# Nanobody design against a bacterial MarR family protein

Target, a bacterial MarR family protein: MVCVAVAMRDTTGVRIARVYDAYQASDGYRVLVDRLWPRGVSRAAARIDDWAKNLAPSASLRRWFGHEPARFEAFRRFYIEELLSNPAAEEDRRRVLAHPMVTLLYAASTTKHNHAIVLREFLIRGGATAES

Starting nanobody, numbered sequentially along the chain: QVQLVESGGGLVQAGGSLRLSCAASGSSISIYTGGWYRQAPGKQRELVAAIDPDGVIFYADSVKGRFTISRDNAKNTVYLQMNSLKPGDTAVYYCNLKRDTRRLIYAYWGQGTQVTVSS

Folding the sequences together gives this model.
Amino acid sequence: MVCVAVAMRDTTGVRIARVYDAYQASDGYRVLVDRLWPRGVSRAAARIDDWAKNLAPSASLRRWFGHEPARFEAFRRFYIEELLSNPAAEEDRRRVLAHPMVTLLYAASTTKHNHAIVLREFLIRGGATAES
Amino acid sequence: QVQLVESGGGLVQAGGSLRLSCAASGSSISIYTGGWYRQAPGKQRELVAAIDPDGVIFYADSVKGRFTISRDNAKNTVYLQMNSLKPGDTAVYYCNLKRDTRRLIYAYWGQGTQVTVSS
């Protein structure tokens, strides 16, 4: 048996901010990680460098979650399932991690129970491995 | 080493039912999130249903109300009961077990079982 593990990576800094928060020069590469373009945001004003739609949870999963705190731990597990099984998500992940500093932008008003928290954890750990 | 064997697929007429089984060996399923995925030709693999270690269940909107995921820890098996089947449910169905630790994500997949729904 070979335990294939994804090592935690410290080479890319990954931060989270709401898309409506003020731009900061220290943000580095600014990536929108929502499936839909946020309301009231012009592309020029938001200074978004990339729109990584395939790193967002599916519409079904997002609706099921509904930002309910009691569902957050299950949501985390199901969202990681989606990220690991989607080749387009892997392409987006690789592109995003090519930068030394990344800020993940999201529109949701909740700051404690949202997908960007989960995505940050996923990105700094890398992808899935098989246990044996 | 965890091994997964899917069974229960086949050809069925629209409106019919099938029950998929995913028998695991090498570890207890109780510590894993169990999932069923499907992939139709030319399409991306999609999560259909999942059950986490705490028993919390998720269904994709396309199957909600028609499909039921369950597990039997004594038989070490995850099930997908599929009712009211539609031609659009035609796909290879894959069982998966995943466990996310603080440092590692472990994942195991079955080889898949074909489900074909004729109109």
């Amino acid at each position: 048996m070979v335990c294939v593990a994804v090592a935690m990576r410290d080479t890319t800094g990954v931060r989270i901010a709401r898309v409506y928060d003020a731009y900061q020069a220290s943000d580095g590469y600014r990536v929108l990680v929502d499936r839909l373009w946020p309301r009231g945001v012009s592309r020029a004003a938001a200074r978004i460098d990339d729109w990584a739609k395939n790193l967002a949870p599916s519409a079904s999963l997002r609706r099921w979650f509904g930002h309910e705190p009691a569902r957050f731990e299950a949501f985390r597990r199901f969202y990681i399932e989606e990220l690991l099984s989607n080749p387009a998500a892997e392409e987006d992940r690789r592109r995003v991690l090519a930068h030394p500093m990344v800020t993940l932008l999201y529109a949701a008003s909740t700051t404690k129970h949202n997908h960007a928290i989960v995505l940050r954890e996923f990105l700094i750990r890398g992808g899935a491995t098989a246990e044996s | 080493q965890v091994q997964l064997v899917e069974s229960g697929g086949g050809l069925v007429q629209a409106g019919g039912s099938l029950r998929l089984s995913c028998a695991a060996s090498g570890s207890s399923i109780s510590i894993y999130t169990g999932g069923w995925y499907r992939q139709a030709p030319g399409k991306q693999r999609e999560l259909v249903a999942a059950i986490d270690p705490d028993g919390v269940i998720f269904y994709a909107d396309s199957v909600k109300g028609r499909f039921t995921i369950s597990r039997d820890n004594a038989k070490n098996t995850v099930y997908l009961q599929m009712n009211s089947l539609k031609p659009g449910d035609t796909a290879v169905y894959y069982c998966n077990l995943k466990r996310d630790t603080r440092r590692l994500i472990y994942a195991y997949w079955g080889q898949g079982t074909q489900v074909t729904v004729s109109s």

All structures and effects described here were computed, and none was measured experimentally.

## Round 1: Y108R

Engineered into the starting nanobody, Y108R greatly tightened predicted binding. Tyr108 in CDR3 had packed against target Glu131, whereas arginine only grazed Ala130 and Glu131. Nearby, binder Leu104 settled onto target Ile80 and Leu84, and binder Ile105 moved from Leu84 to Glu131. With so little contact from arginine, removing the ring may have been what mattered. This variant became the parent sequence.

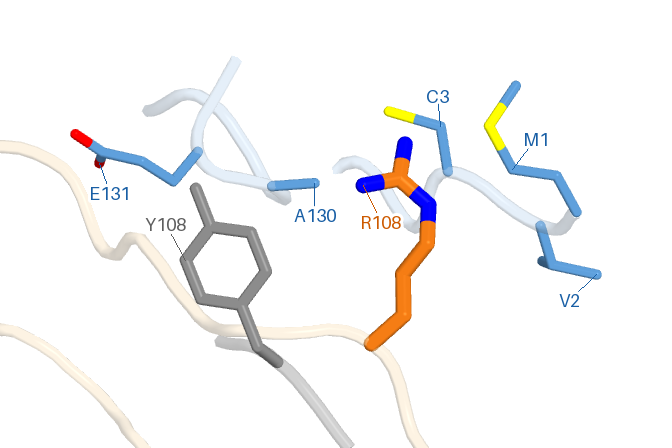
Y108R near target Ala130 and Glu131, with the old binder overlaid on the new pose (old side chain gray, new one orange, target residues blue). Here and below, any dashes link polar atoms that lie close in one sampled model; the description keeps to bonds found in a majority of the models.

## Round 2: F58Y

With F58Y, the parent sequence remained by far the better predicted binder. Like the CDR2 phenylalanine, tyrosine packed against target Ser60, Leu61, Trp64 and Phe78, and it added a hydrogen bond to the Leu61 backbone. Binder Leu104, however, left target Ile80 and Leu84. Fitting a hydroxyl into this largely nonpolar site may have cost more than the bond returned.

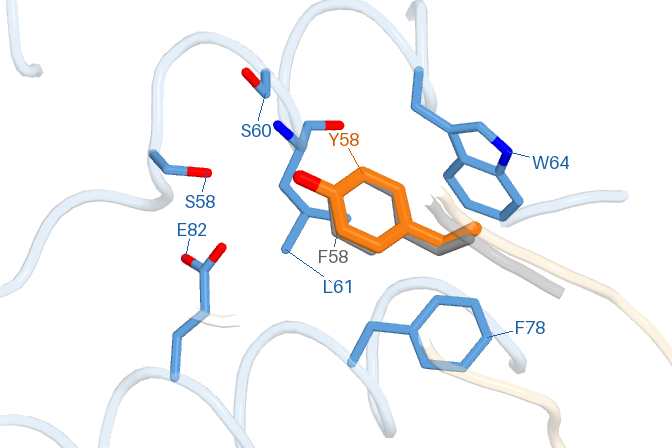
F58Y among target Ser60, Leu61, Trp64 and Phe78.

## Round 3: D52F

In the D52F variant, the modelled hold on the target was much weaker. Asp52 in CDR2 had formed a salt bridge with target Arg77 and rested against Phe78. Phenylalanine gave no reliable pose, plausibly because it removed the charge pairing and crowded the site.

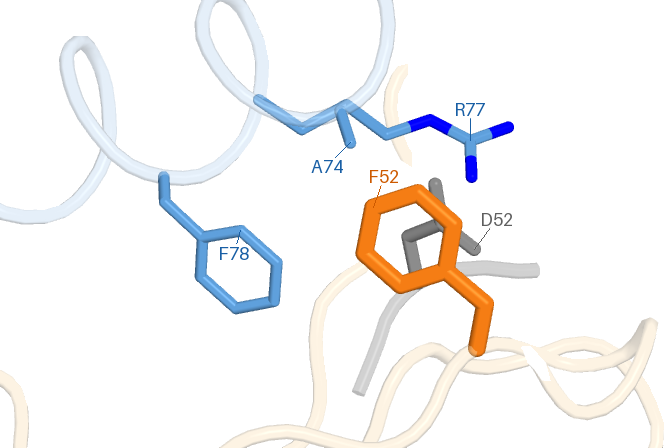
D52F beside target Ala74, Arg77 and Phe78.

## Round 4: L104D

Once L104D was made, the binder was predicted to grip more loosely than the parent sequence. Leu104 in CDR3 had lain against target Ile80, Leu84 and Phe122, while aspartate merely brushed Arg125. A carboxylate probably suited that hydrophobic patch poorly.

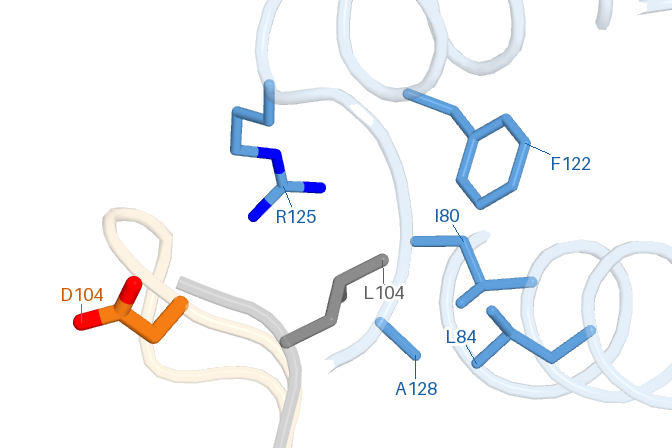
L104D near target Ile80, Leu84, Phe122 and Arg125.

## Round 5: R99S

R99S yielded a predicted binder about equivalent to the parent sequence. Neither arginine nor serine at this CDR3 position touched the target consistently, which likely explained the tolerance despite some shifts elsewhere. The replacement was not kept.

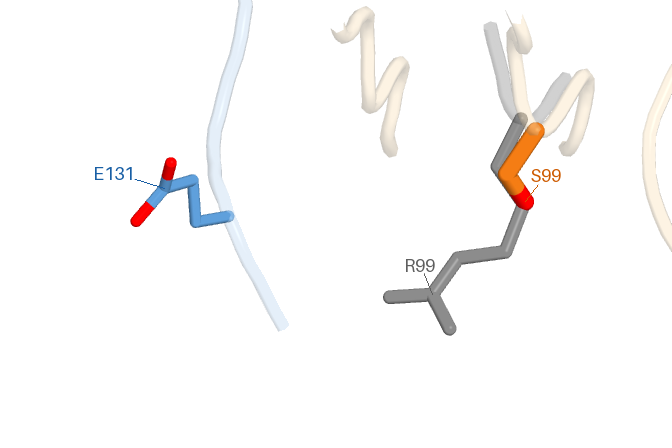
R99S shown with target Glu131.

## Round 6: T33N

The T33N variant was predicted to associate far less readily than the parent sequence. Thr33 in CDR1 had packed against target Phe78 and Glu81, and with asparagine the complex could not be modelled with confidence. Threonine's compact shape and methyl group may have fitted the aromatic ring better than a more polar side chain could.

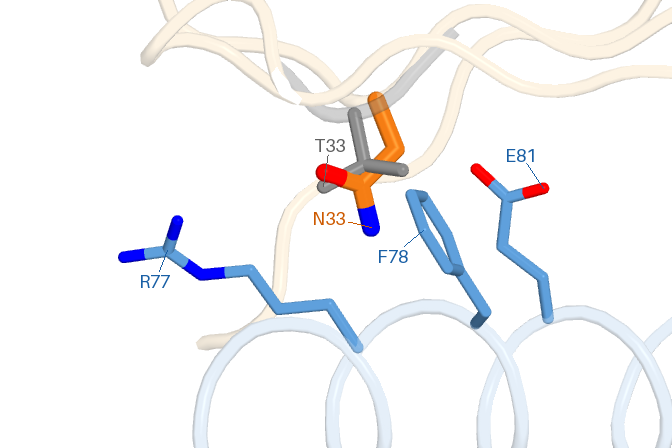
T33N beside target Arg77, Phe78 and Glu81.

## Round 7: Y106N

Introduced into the parent sequence, Y106N roughly preserved predicted binding. Tyr106 in CDR3 had packed on target Thr129 and shared a backbone hydrogen bond with it. Asparagine only skimmed Leu84, while binder Thr101 gained contact with target Ile80. The Thr129 contact appeared dispensable, but the replacement was not adopted.

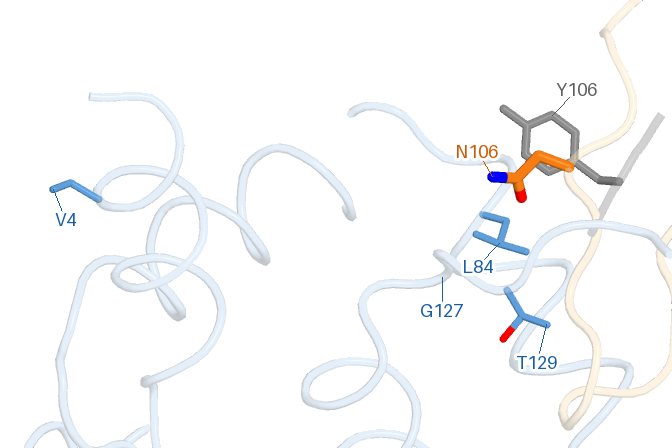
Y106N near target Leu84 and Thr129.

## Round 8: R103L

R103L left the parent sequence far ahead in predicted binding. Arg103 in CDR3 had made only glancing contact with target Gly126 and Gly127, yet leucine produced no dependable pose. The contacts did not explain so large an effect.

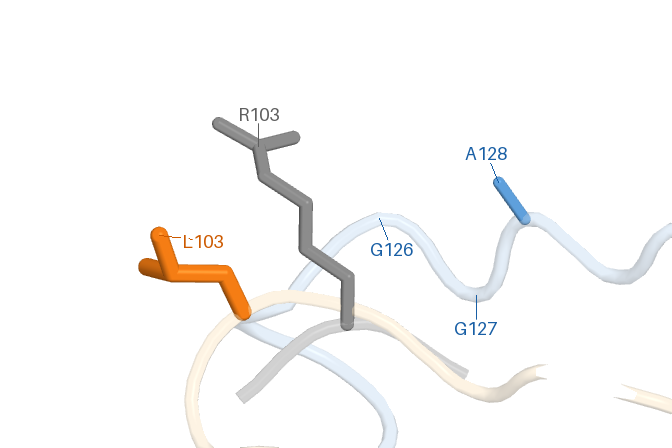
R103L near target Gly126, Gly127 and Ala128.

## Round 9: R108N

In the R108N variant, the computed hold on the target was essentially unchanged. Asparagine, like arginine, only grazed target Ala130 and Glu131. Binder Leu104 left target Ile80 and Leu84, while binder Ile105 picked up Ile80. This suggested that the round 1 gain owed more to losing tyrosine than to adding a positive charge. Arg108 was retained.

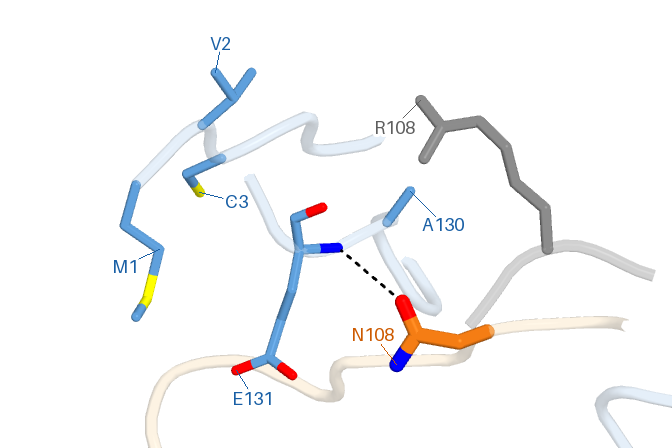
R108N near target Ala130 and Glu131.

## Round 10: Y106W

With Y106W in place, the predicted grip was looser than that of the parent sequence. Tryptophan gave up tyrosine's contacts with target Thr129 and found no steady partner, and binder Leu104 came off target Ile80 and Leu84. Earlier variants had lost these contacts without penalty, so the larger ring may have disturbed the loop in another way.

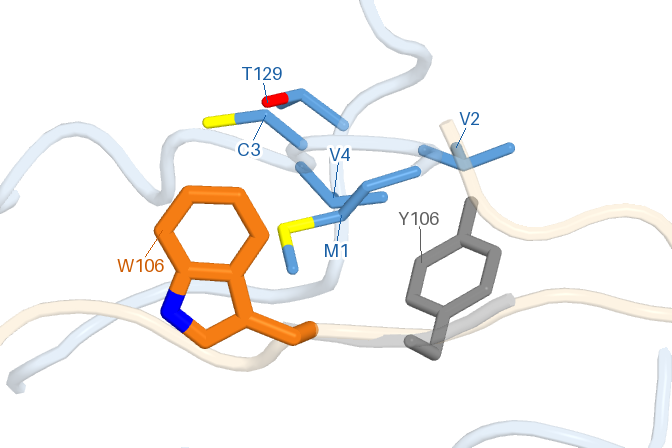
Y106W shown with target Val2, Cys3, Val4 and Thr129.

## Round 11: K98G

K98G yielded a tighter predicted binder. Lys98 in CDR3 had packed on target Glu81 and Leu84 and formed a salt bridge with Glu81, whereas glycine scarcely reached Glu81. The contacts alone did not account for the gain, though glycine may have relieved crowding or freed the loop. The replacement was carried into the parent sequence.

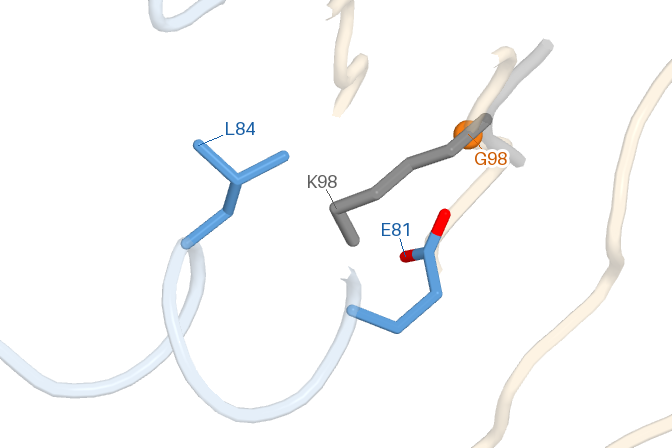
K98G beside target Glu81 and Leu84.

## Round 12: I105E

The I105E variant was predicted to associate about as readily as the parent sequence. Ile105 in CDR3 had packed on target Leu84, while glutamate lay lightly against Val2 and Cys3. Isoleucine had apparently contributed little, and the charge seemed able to avoid the hydrophobic patch. The parent sequence stayed as it was.

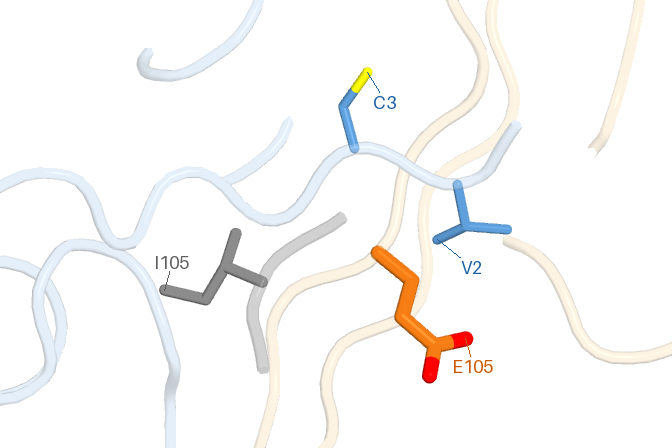
I105E near target Val2 and Cys3, with the old binder overlaid on the new pose.

## Round 13: I105F

Built into the parent sequence, I105F tightened predicted binding. Where isoleucine had touched target Leu84, phenylalanine packed against Ile80, Glu121, Phe122 and Arg125, and its backbone hydrogen-bonded to those of Gly126 and Ala128. Binder Leu4 also gained a backbone hydrogen bond to target Ser132. The ring probably filled a site that neither isoleucine nor glutamate had occupied in this parent. This variant became the new parent sequence.

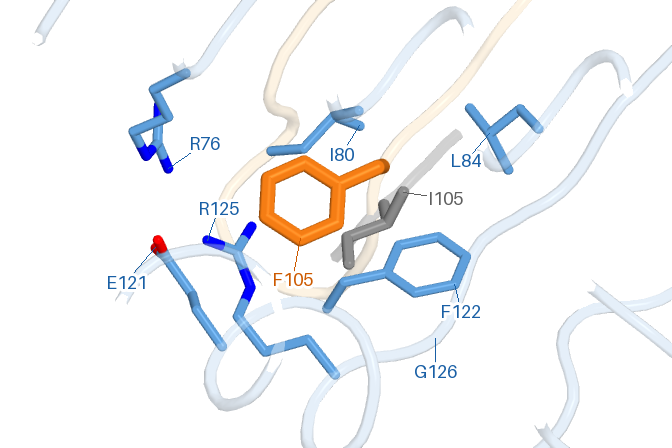
I105F among target Ile80, Glu121, Phe122, Arg125 and Gly126.

## Round 14: T33E

After T33E, the parent sequence was still the better predicted binder. Thr33 had been resting on target Arg77 and Phe78. Glutamate kept the Arg77 contact, but lost Phe78 and brought its negative charge close to target Glu81. As with asparagine, a poorer fit against Phe78 was a likely cause, here perhaps compounded by repulsion.

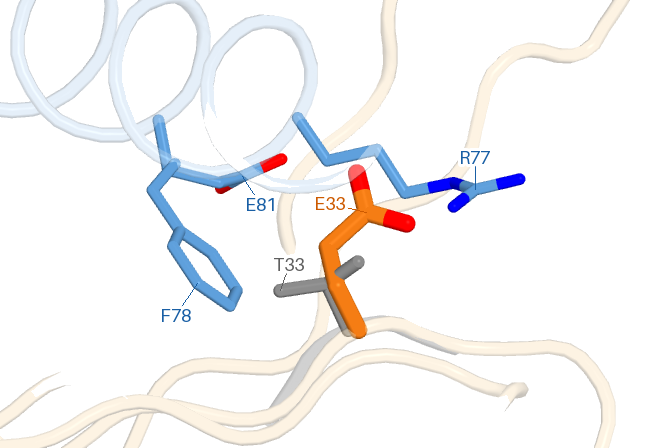
T33E beside target Arg77, Phe78 and Glu81.

## Round 15: A107P

In the A107P variant, the modelled hold on the target was about the same. Proline kept this CDR3 alanine's packing on target Leu84 but, lacking an amide hydrogen, could not reproduce its backbone pairing with Ala128 and Ala130. Binder Leu104 gained a backbone bond to Ala128 and contact with target Phe122, which may have compensated. The replacement was not kept.

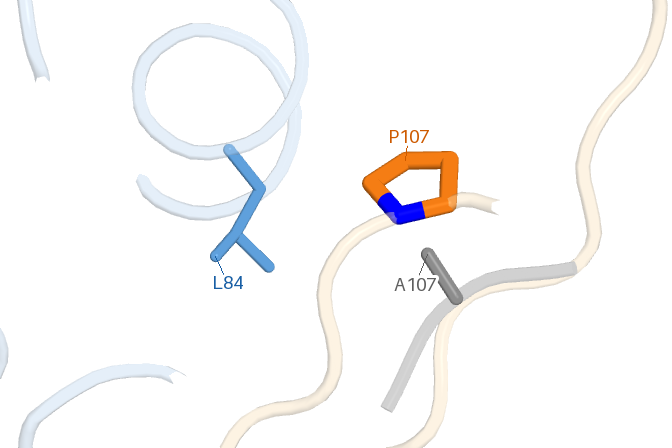
A107P beside target Leu84, with the old binder overlaid on the new pose.

## Best design

The best design carried Y108R/K98G/I105F. It had a confidently modelled interface and was predicted to bind far better than the starting nanobody.

Final sequence: QVQLVESGGGLVQAGGSLRLSCAASGSSISIYTGGWYRQAPGKQRELVAAIDPDGVIFYADSVKGRFTISRDNAKNTVYLQMNSLKPGDTAVYYCNLGRDTRRLFYARWGQGTQVTVSS

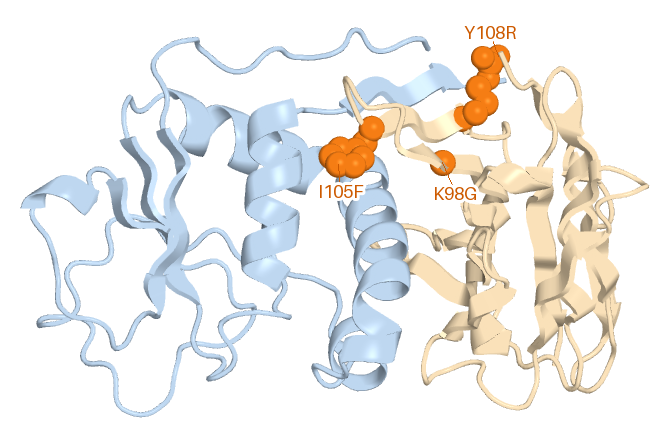
The final complex, with the target pale blue, the binder pale orange and the side chains that differ from the start as orange spheres.

## What the predictions favored

On the target surface formed by Leu61, Trp64 and Phe78, the predictions favored compact or nonpolar partners: phenylalanine without a hydroxyl at binder position 58, and threonine rather than asparagine or glutamate at 33. Acidic binder residues met the target's arginines, with Asp52 and Asp54 at Arg77, Asp61 at Arg63, and Asp100 at Arg76 and Arg125. Of these, only Asp52 was varied, and a bulky aromatic there was strongly disfavored.

In CDR3, the predictions favored an aromatic ring at 105 against target Ile80 and Phe122, leucine over aspartate at 104, and glycine over lysine at 98 despite the lost salt bridge. In the final model, the backbones of binder Phe105, Ala107 and Trp109 paired with the target's C-terminal stretch from Gly126 to Ser132.

Binder positions 99, 106, 107 and 108 each tolerated a replacement, although tryptophan at 106 and tyrosine at 108 were disfavored. The predictions also argued against leucine in place of Arg103, for reasons the contacts left unclear.